# An antibody Fv against YbdF

A tryptophan stands out on *Escherichia coli* O157:H7 YbdF, an uncharacterized protein, in a loop it shares with prolines and phenylalanines. What should an antibody place against such a surface?

Target: MDKQSLHETAKRLALELPFVELCWPFGPEFDVFKIGGKIFMLSSELRGVPFINLKSDPQKSLLNQQIYPSIKPGYHMNKKHWISVYPGEEISEALLRDLINDSWNLVVDGLAKRDQKRVRPG

Starting Fv: VH: QVQLVQSGAEVKKPGASVKVSCKASGYTFDFYFEHWVRQAPGQGLEWIGYILDGFGRIYYNQKFKNRVTMTRDTSTSTAYMELSRLRSEDTAVYYCARWGLDGESDDYLYFIWGQGTTLTVSS VL: DIQMTQSPSSLSASVGDRVTITCKASQSIIKEDYNLLNWYQQKPGKAPKLLIYAASDLESGVPSRFSGSGSGTDFTLTISPVQAEDFATYYCQQGMEAPYTFGAGTKLELK

The two are predicted to dock like this:
């Protein structure tokens, strides 16, 4: 996934998920994606390098960091629970979708049960 | 529960420098913007600048360009603002304010203010 | 720089009144449907306290008698009904572009 399409693709994939709120509490350069009042994705760039921060299971995070050079410990985030995804040819849309969906689900799992039922059909 | 605790009141002469500290008590945070704001006696709030990642992303209000330096030490969760070449007009309460993520999972947004540091600049 | 014009500079009210405070930005401070505007309350000798972010969203623990409205350049803080603890100075602030400027403040005084 190239430098020009990372943010556009991540934004589209995140907004396809139920009840996602996009906001800018840190200013217009930091896209913040929430579910149930909690952040599951943050996208921005630093010195012209785009990145996507996502919540991730600690074991899965370590494995993905070993497999994918463009996946690193969360930039300025809790490194046990967050990863950073950078542009790279190995970052397919399918992989990015899986990572974003995983983050959304991890955050939803932490919500109160009634809120989980509200955002998950079925 | 996070609190920002600032260093104590300072009395300085014109031409001196002051360094105000702002330390988070409680959990250590990896992602936050440290803002600095001042308020002269009987006046409104004036934004001074912010620092994001200690080295990379800093913005100073041009009014304070070349007199203000912001740093932070993430290992102690402490931010610093230094103001040099002090003038009597710099007499104010200086606040730090933090916008960031809270808790072990970093999934809650917060913003909190320090209690303020009174600076008096007089001959 | 974006200028924030706050009105009125002061007003007097009784407990139980409805009051409105306005804030105008010199240029648009909206990104998509998100207005980068905060409202703060400050009591003498205290740090400011965030009341409202995104123009209309209440911060946790803020009573529902506070409400925010407006979009783009024109914003309003409403307090209804005013309580004894609400006598303070109120500031708006834009978060669209640095320097993140404040309005000059509105002092709400007991009549």
């Amino acid at each position: 996934m190239d430098k020009q399409s990372l943010h556009e693709t991540a934004k589209r994939l995140a907004l396809e998920l139920p009840f996602v709120e996009l906001c800018w509490p840190f200013g217009p350069e930091f896209d913040v994606f929430k579910i149930g009042g909690k952040i599951f994705m943050l996208s921005s760039e630093l010195r012209g390098v785009p990145f996507i921060n996502l919540k991730s299971d600690p074991q899965k995070s370590l494995l993905n960091q070993q497999i994918y050079p463009s996946i690193k410990p969360g930039y300025h985030m809790n490194k046990k629970h967050w990863i950073s995804v950078y542009p790279g040819e190995e970052i397919s849309e399918a992989l990015l979708r899986d990572l974003i969906n995983d983050s959304w689900n991890l955050v939803v799992d932490g919500l109160a049960k009634r809120d989980q039922k509200r955002v998950r059909p079925g | 529960q996070v609190q920002l605790v600032q260093s104590g009141a300072e009395v300085k002469k014109p031409g001196a420098s002051v360094k105000v500290s702002c330390k988070a008590s409680g959990y250590t945070f990896d992602f936050y913007f440290e803002h600095w704001v001042r308020q002269a006696p009987g006046q409104g709030l004036e934004w001074i600048g912010y620092i994001l990642d200690g080295f990379g992303r800093i913005y100073y209000n041009q009014k304070f360009k070349n007199r203000v330096t912001m740093t932070r030490d993430t290992s102690t969760s402490t931010a610093y603002m230094e103001l040099s070449r002090l003038r009597s007009e710099d007499t104010a309460v200086y606040y730090c304010a933090r916008w960031g993520l809270d808790g072990e999972s970093d999934d809650y947004l917060y913003f909190i203010w320090g209690q303020g540091t009174t600076l008096t600049v007089s001959s | 720089d974006i200028q924030m014009t706050q009105s009125p500079s002061s007003l007097s009210a009784s407990v139980g009144d409805r009051v409105t405070i306005t804030c105008k930005a010199s240029q648009s401070i909206i990104k998509e449907d998100y207005n980068l505007l905060n409202w703060y309350q400050q009591k003498p000798g205290k740090a400011p306290k965030l009341l409202i972010y995104a123009a209309s969203d209440l911060e946790s623990g803020v009573p529902s008698r506070f409400s925010g409205s407006g979009s783009g350049t024109d914003f309003t803080l409403t307090i209804s009904p005013v309580q004894a603890e609400d006598f303070a100075t109120y500031y708006c602030q834009q978060g669209m572009e640095a320097p993140y400027t404040f309005g000059a403040g509105t002092k709400l005084e007991l009549k």

All structures and outcomes here come from a structural model, so they are plausible predictions that no experiment has checked. Numbering is sequential along each chain. Antibody residues are marked VH or VL, and unmarked residues belong to YbdF. Each round starts from the template, the best design so far.

## CDR-H1 and CDR-L1

What happens if VH D30L and VH F31N are combined with VL K31Y and VL E32W? The modelled interface deteriorates sharply, and the starting design remains the template. VH F31 nestles among F26, F30, L42, H76 and M77, whereas asparagine keeps only a backbone hydrogen bond to H76. The other changes preserve packing but remove hydrogen bonds to H76, N78 and P28, plus the salt bridge to K11. Emptying a hydrophobic cluster is probably costly, though the blame cannot be assigned to one change.

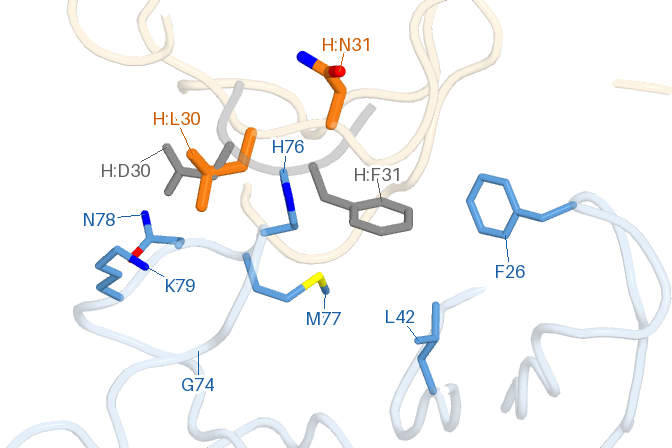
VH D30L and VH F31N near F26, L42, H76 and M77, with old side chains gray, new ones orange and target residues blue. Each close-up shows one of several predicted models, with close polar atoms joined by dashes; a bond that most other predictions lack is treated as absent in the text.

How does VH D30T fare alone? It scores slightly above the template and is carried forward. Threonine still touches M77 but gives up the aspartate's hydrogen bonds to H76 and N78, so the contacts do not explain this small gain.

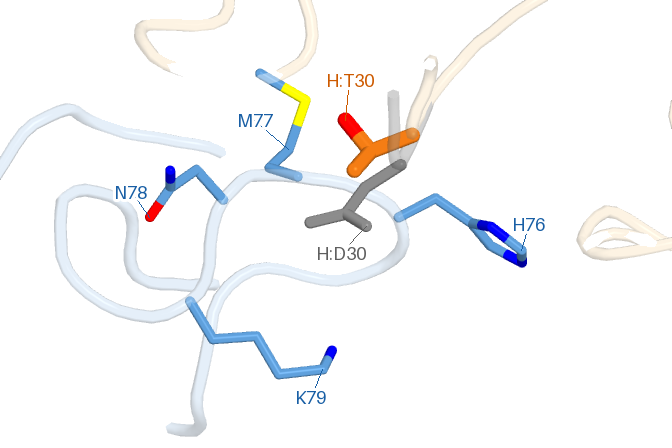
VH D30T beside H76, M77 and N78.

## CDR-H3 and the VL loops

Suppose VH Y108E joins VL K31R, VL D33N and VL G95I: which way does the design move? The modelled interface improves, and all four changes enter the template. Where tyrosine simply rests against K38, VH E108 adds a salt bridge. VL R31 stays on W24 and trades the lysine's contacts with P28 for a salt bridge to D31. VL N33 has no lasting contact, and VL I95 only grazes the W24 loop. The new charge pairs are a reasonable explanation, although neither is tested alone here.

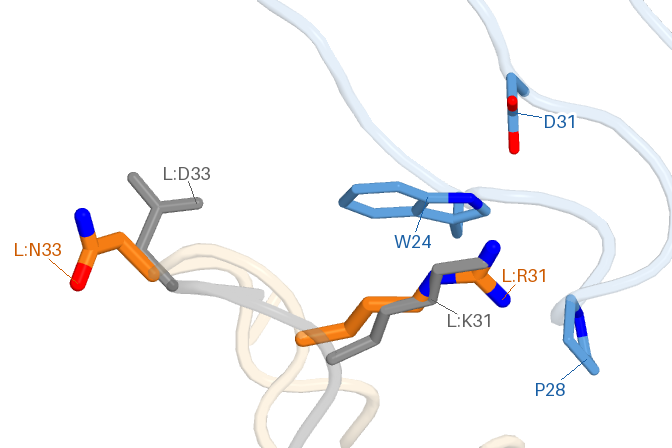
VL K31R and VL D33N with W24, P28 and D31.

What about VH R57Y, VH D106L, VL I95Y and VL Y100V? This design is expected to be a much weaker binder and is dropped. The hydrogen bonds from VH R57 to S44 and the E45 backbone disappear, as does the one from VH D106 to the N78 backbone, which a leucine side chain cannot make. VL Y95 gains packing against P25 and G27, while VL V100 makes no steady contact. The added packing apparently cannot repay the polar losses.

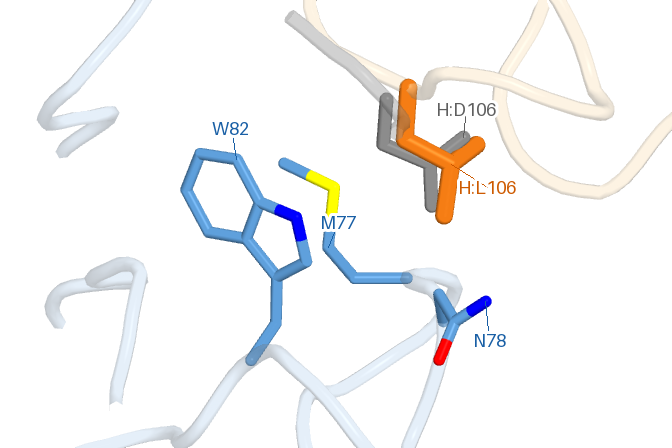
VH D106L among M77, N78 and W82.

Does it matter if VL R31K restores the original lysine? The design scores level with the template, which keeps arginine. Lysine loses the D31 salt bridge but again lies against P28 and hydrogen-bonds to its backbone. Both long, positive side chains touch W24, and the exchange seems an even one.

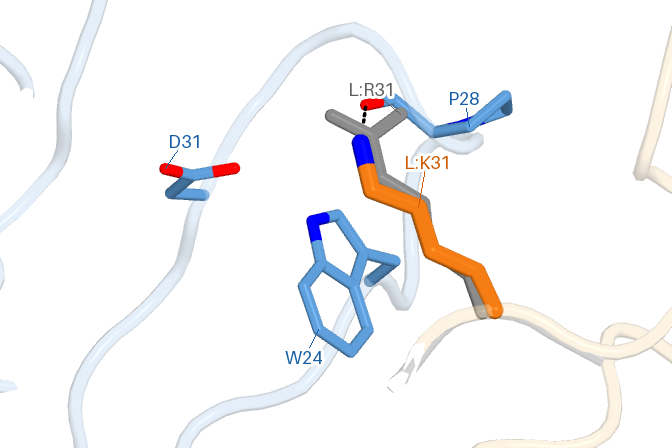
VL R31K next to W24, P28 and D31.

And if VL Y100F removes a hydroxyl group? The modelled interface is about as good as before, and tyrosine stays. It only brushes F26, G27 and P28, and phenylalanine only brushes F26, suggesting that the hydroxyl does little for this interface.

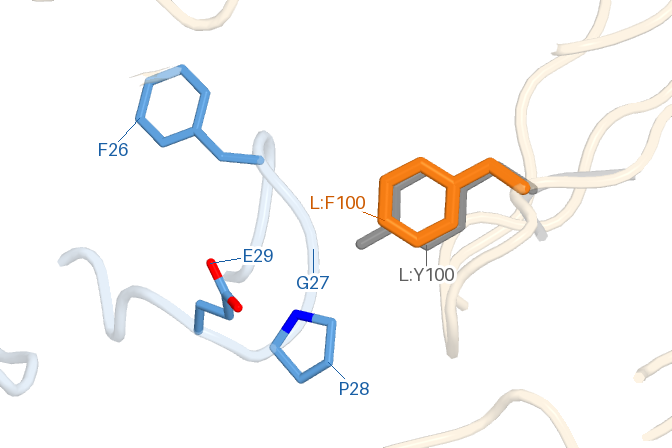
VL Y100F near F26, G27, P28 and E29.

What follows from VH D53P, VH D107G, VH L109D and VL R31K together? The result scores below the template and is set aside. Proline loses a backbone hydrogen bond to H76. Glycine retains the backbone pairing of VH D107 with I39, but has no side chain to meet K38 or K55. VH D109 forms a salt bridge with K34 at the expense of leucine's packing against P25, F26 and I39. Since VL R31K is neutral alone, the VH changes are the likelier cause.

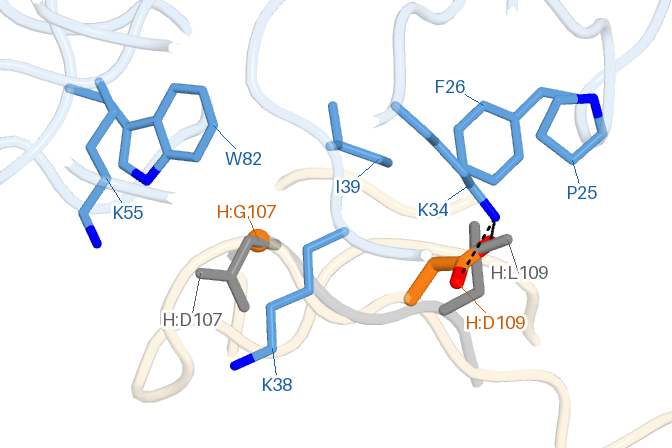
VH D107G and VH L109D with P25, F26, K34, K38, I39 and K55.

Where do VH E104S and VL I95H leave the design? It scores about the same, and neither is adopted. VH residue 104 bonds to N78 through its backbone, which serine supplies just as glutamate does. Histidine sits more firmly against P25 than isoleucine, while VL L36 loses touch with W24, perhaps cancelling the benefit.

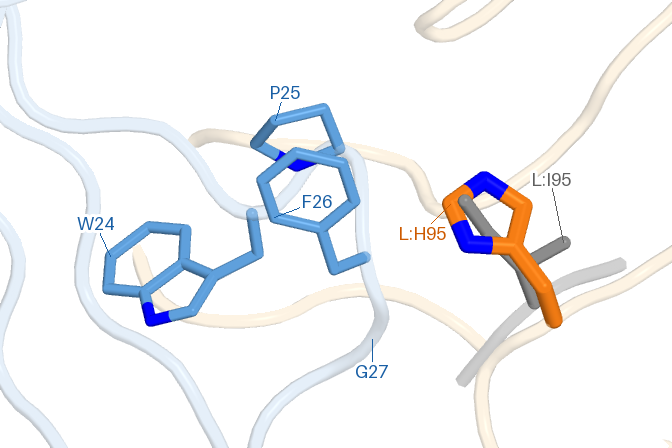
VL I95H beside W24, P25, F26 and G27.

How would you rank VH Y50K, VH W99I, VL R31L and VL Y34W as a set? A weaker binder is expected, so the template stands. VH K50 turns a hydrogen bond with E29 into a salt bridge, VH I99 touches P25 as well as F26, and VL W34 keeps the contacts with C23 and W24. However, VL L31 cannot pair with D31, and CDR-H3 rearranges its backbone bonds, losing one to N78. No single cause can be picked out.

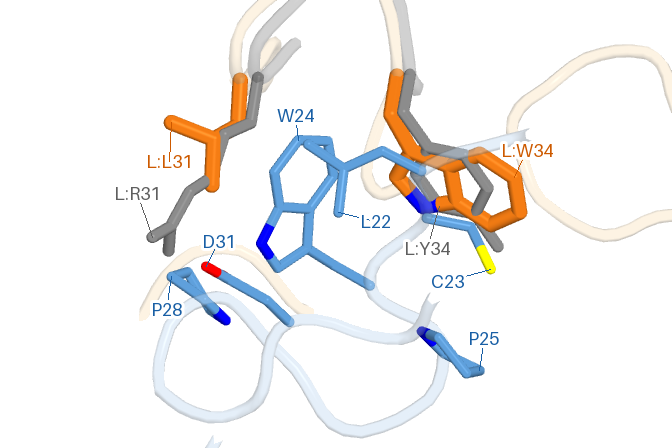
VL Y34W and VL R31L around C23, W24, P28 and D31.

## CDR-H2, CDR-H3 and CDR-L1

What if two glycines become acids, through VH G56D and VH G103E? The modelled interface improves, making this the new template. Where glycine has no steady contact, VH D56 leans on L46 and forms a salt bridge with R47. VH E103 finds no stable partner, so the aspartate is the more plausible contributor, though the pair is never separated. Elsewhere, CDR-H1 gains contacts with H76 and N78 as CDR-H3 sheds some hydrogen bonds.

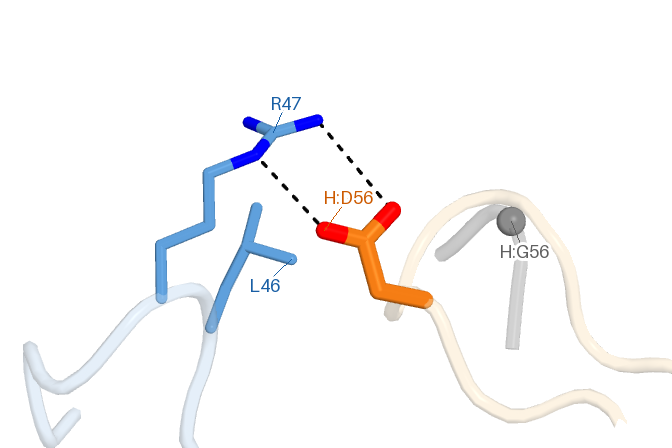
VH G56D near L46 and R47, with the old binder laid onto the new pose.

How does the interface respond to VH L109D with VL E32Q? In the model it deteriorates, and both changes are discarded. The aspartate pairs with K34 and still touches P25 and F26, but loses I39. Glutamine stays against W24 while reducing the K11 salt bridge to a hydrogen bond. Either loss could matter.

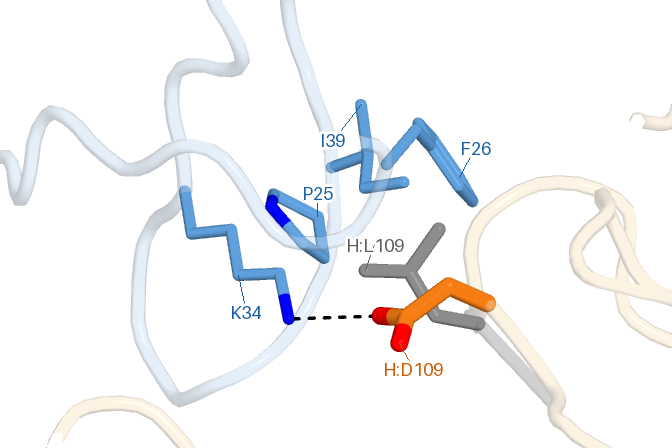
VH L109D among P25, F26, K34 and I39.

What if that same pair, VH L109D and VL E32Q, comes with VH E108K and VL R31K? This also scores below the template and is not kept. VH K108 loses the salt bridge to K38, as one would expect of a reversed charge. The bridges to K11 and D31 go too, VH D109 leaves F26 and I39, and the pose shifts, blurring the individual effects.

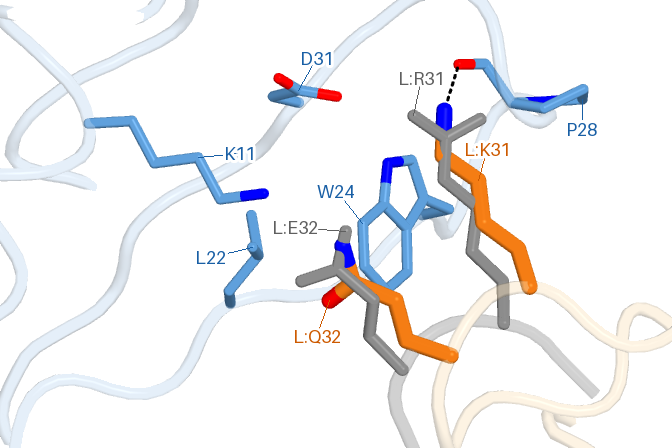
VL R31K and VL E32Q with K11, W24, P28 and D31.

And VH L109D with only VL R31K? Again a weaker binder is expected, and the template holds. Here lysine preserves the arginine's contacts, even the D31 salt bridge, which points toward VH L109D. The aspartate bridges to K34 but abandons F26 and I39. Every design carrying it loses the I39 contact and scores lower, suggesting that a charge pair cannot replace leucine's nonpolar fit here.

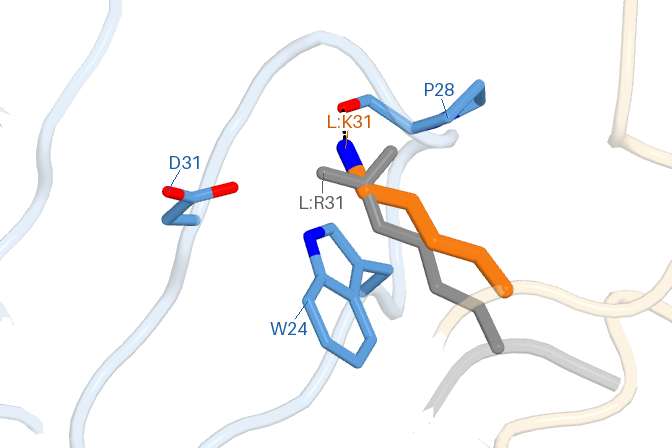
VL R31K against W24, P28 and D31.

What does VH L52N do? The modelled interface neither improves nor deteriorates appreciably, and leucine remains. Asparagine loses the contact with F30 while CDR-H1 and CDR-H3 adjust around N78, so that contact seems either minor or readily compensated.

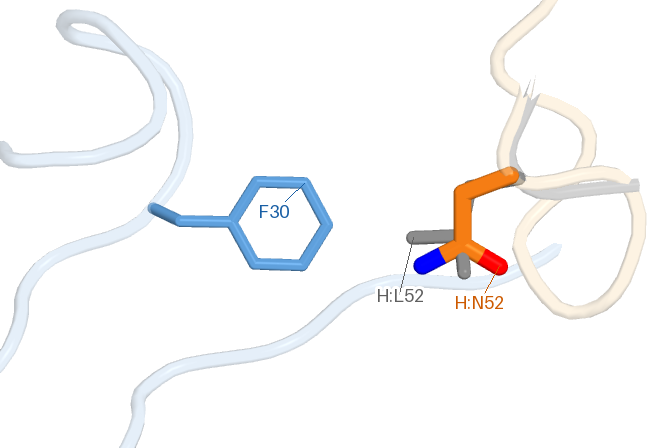
VH L52N beside F30.

## The whole interface

The best design is the template from round ten, which scores far above the start and has a confidently predicted interface. It carries VH D30T, VH G56D, VH G103E, VH Y108E, VL K31R, VL D33N and VL G95I.

Final Fv: VH: QVQLVQSGAEVKKPGASVKVSCKASGYTFTFYFEHWVRQAPGQGLEWIGYILDGFDRIYYNQKFKNRVTMTRDTSTSTAYMELSRLRSEDTAVYYCARWGLDEESDDELYFIWGQGTTLTVSS VL: DIQMTQSPSSLSASVGDRVTITCKASQSIIRENYNLLNWYQQKPGKAPKLLIYAASDLESGVPSRFSGSGSGTDFTLTISPVQAEDFATYYCQQIMEAPYTFGAGTKLELK

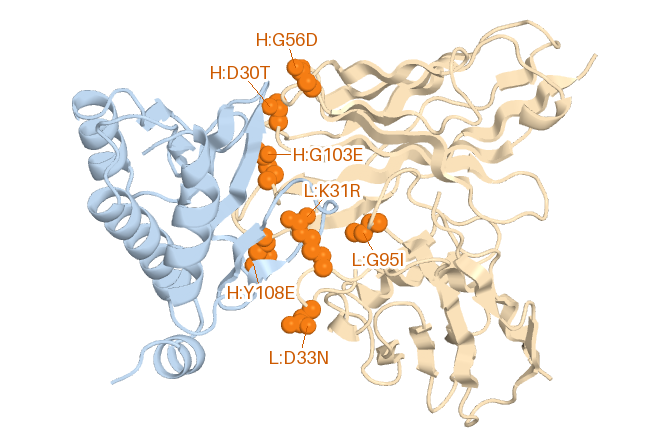
The final complex, with YbdF pale blue, the Fv pale orange and side chains that differ from the start as orange spheres.

So what does YbdF want? The predictions favor a nonpolar core: an aromatic ring at VH 31 among F26, F30, L42 and M77, and leucine at VH 109 against P25, F26 and I39. VH F33 and VH F55 extend that surface, though neither is varied. Beside W24, they favor a long, positive side chain at VL 31, either arginine or lysine.

Around the core, they favor acids facing the target's basic residues: VH D56 at R47, VH D106 and VH D107 at K55, VH E108 at K38, and VL E32 at K11. Most of this evidence comes from combined changes, so the pattern is firmer than any single assignment. VH 52, VH 104 and VL 100 tolerate asparagine, serine and phenylalanine respectively. The predictions argue against neutralizing or reversing the paired acids, and against putting small polar residues at VH 31 or VH 109, even when a salt bridge is on offer.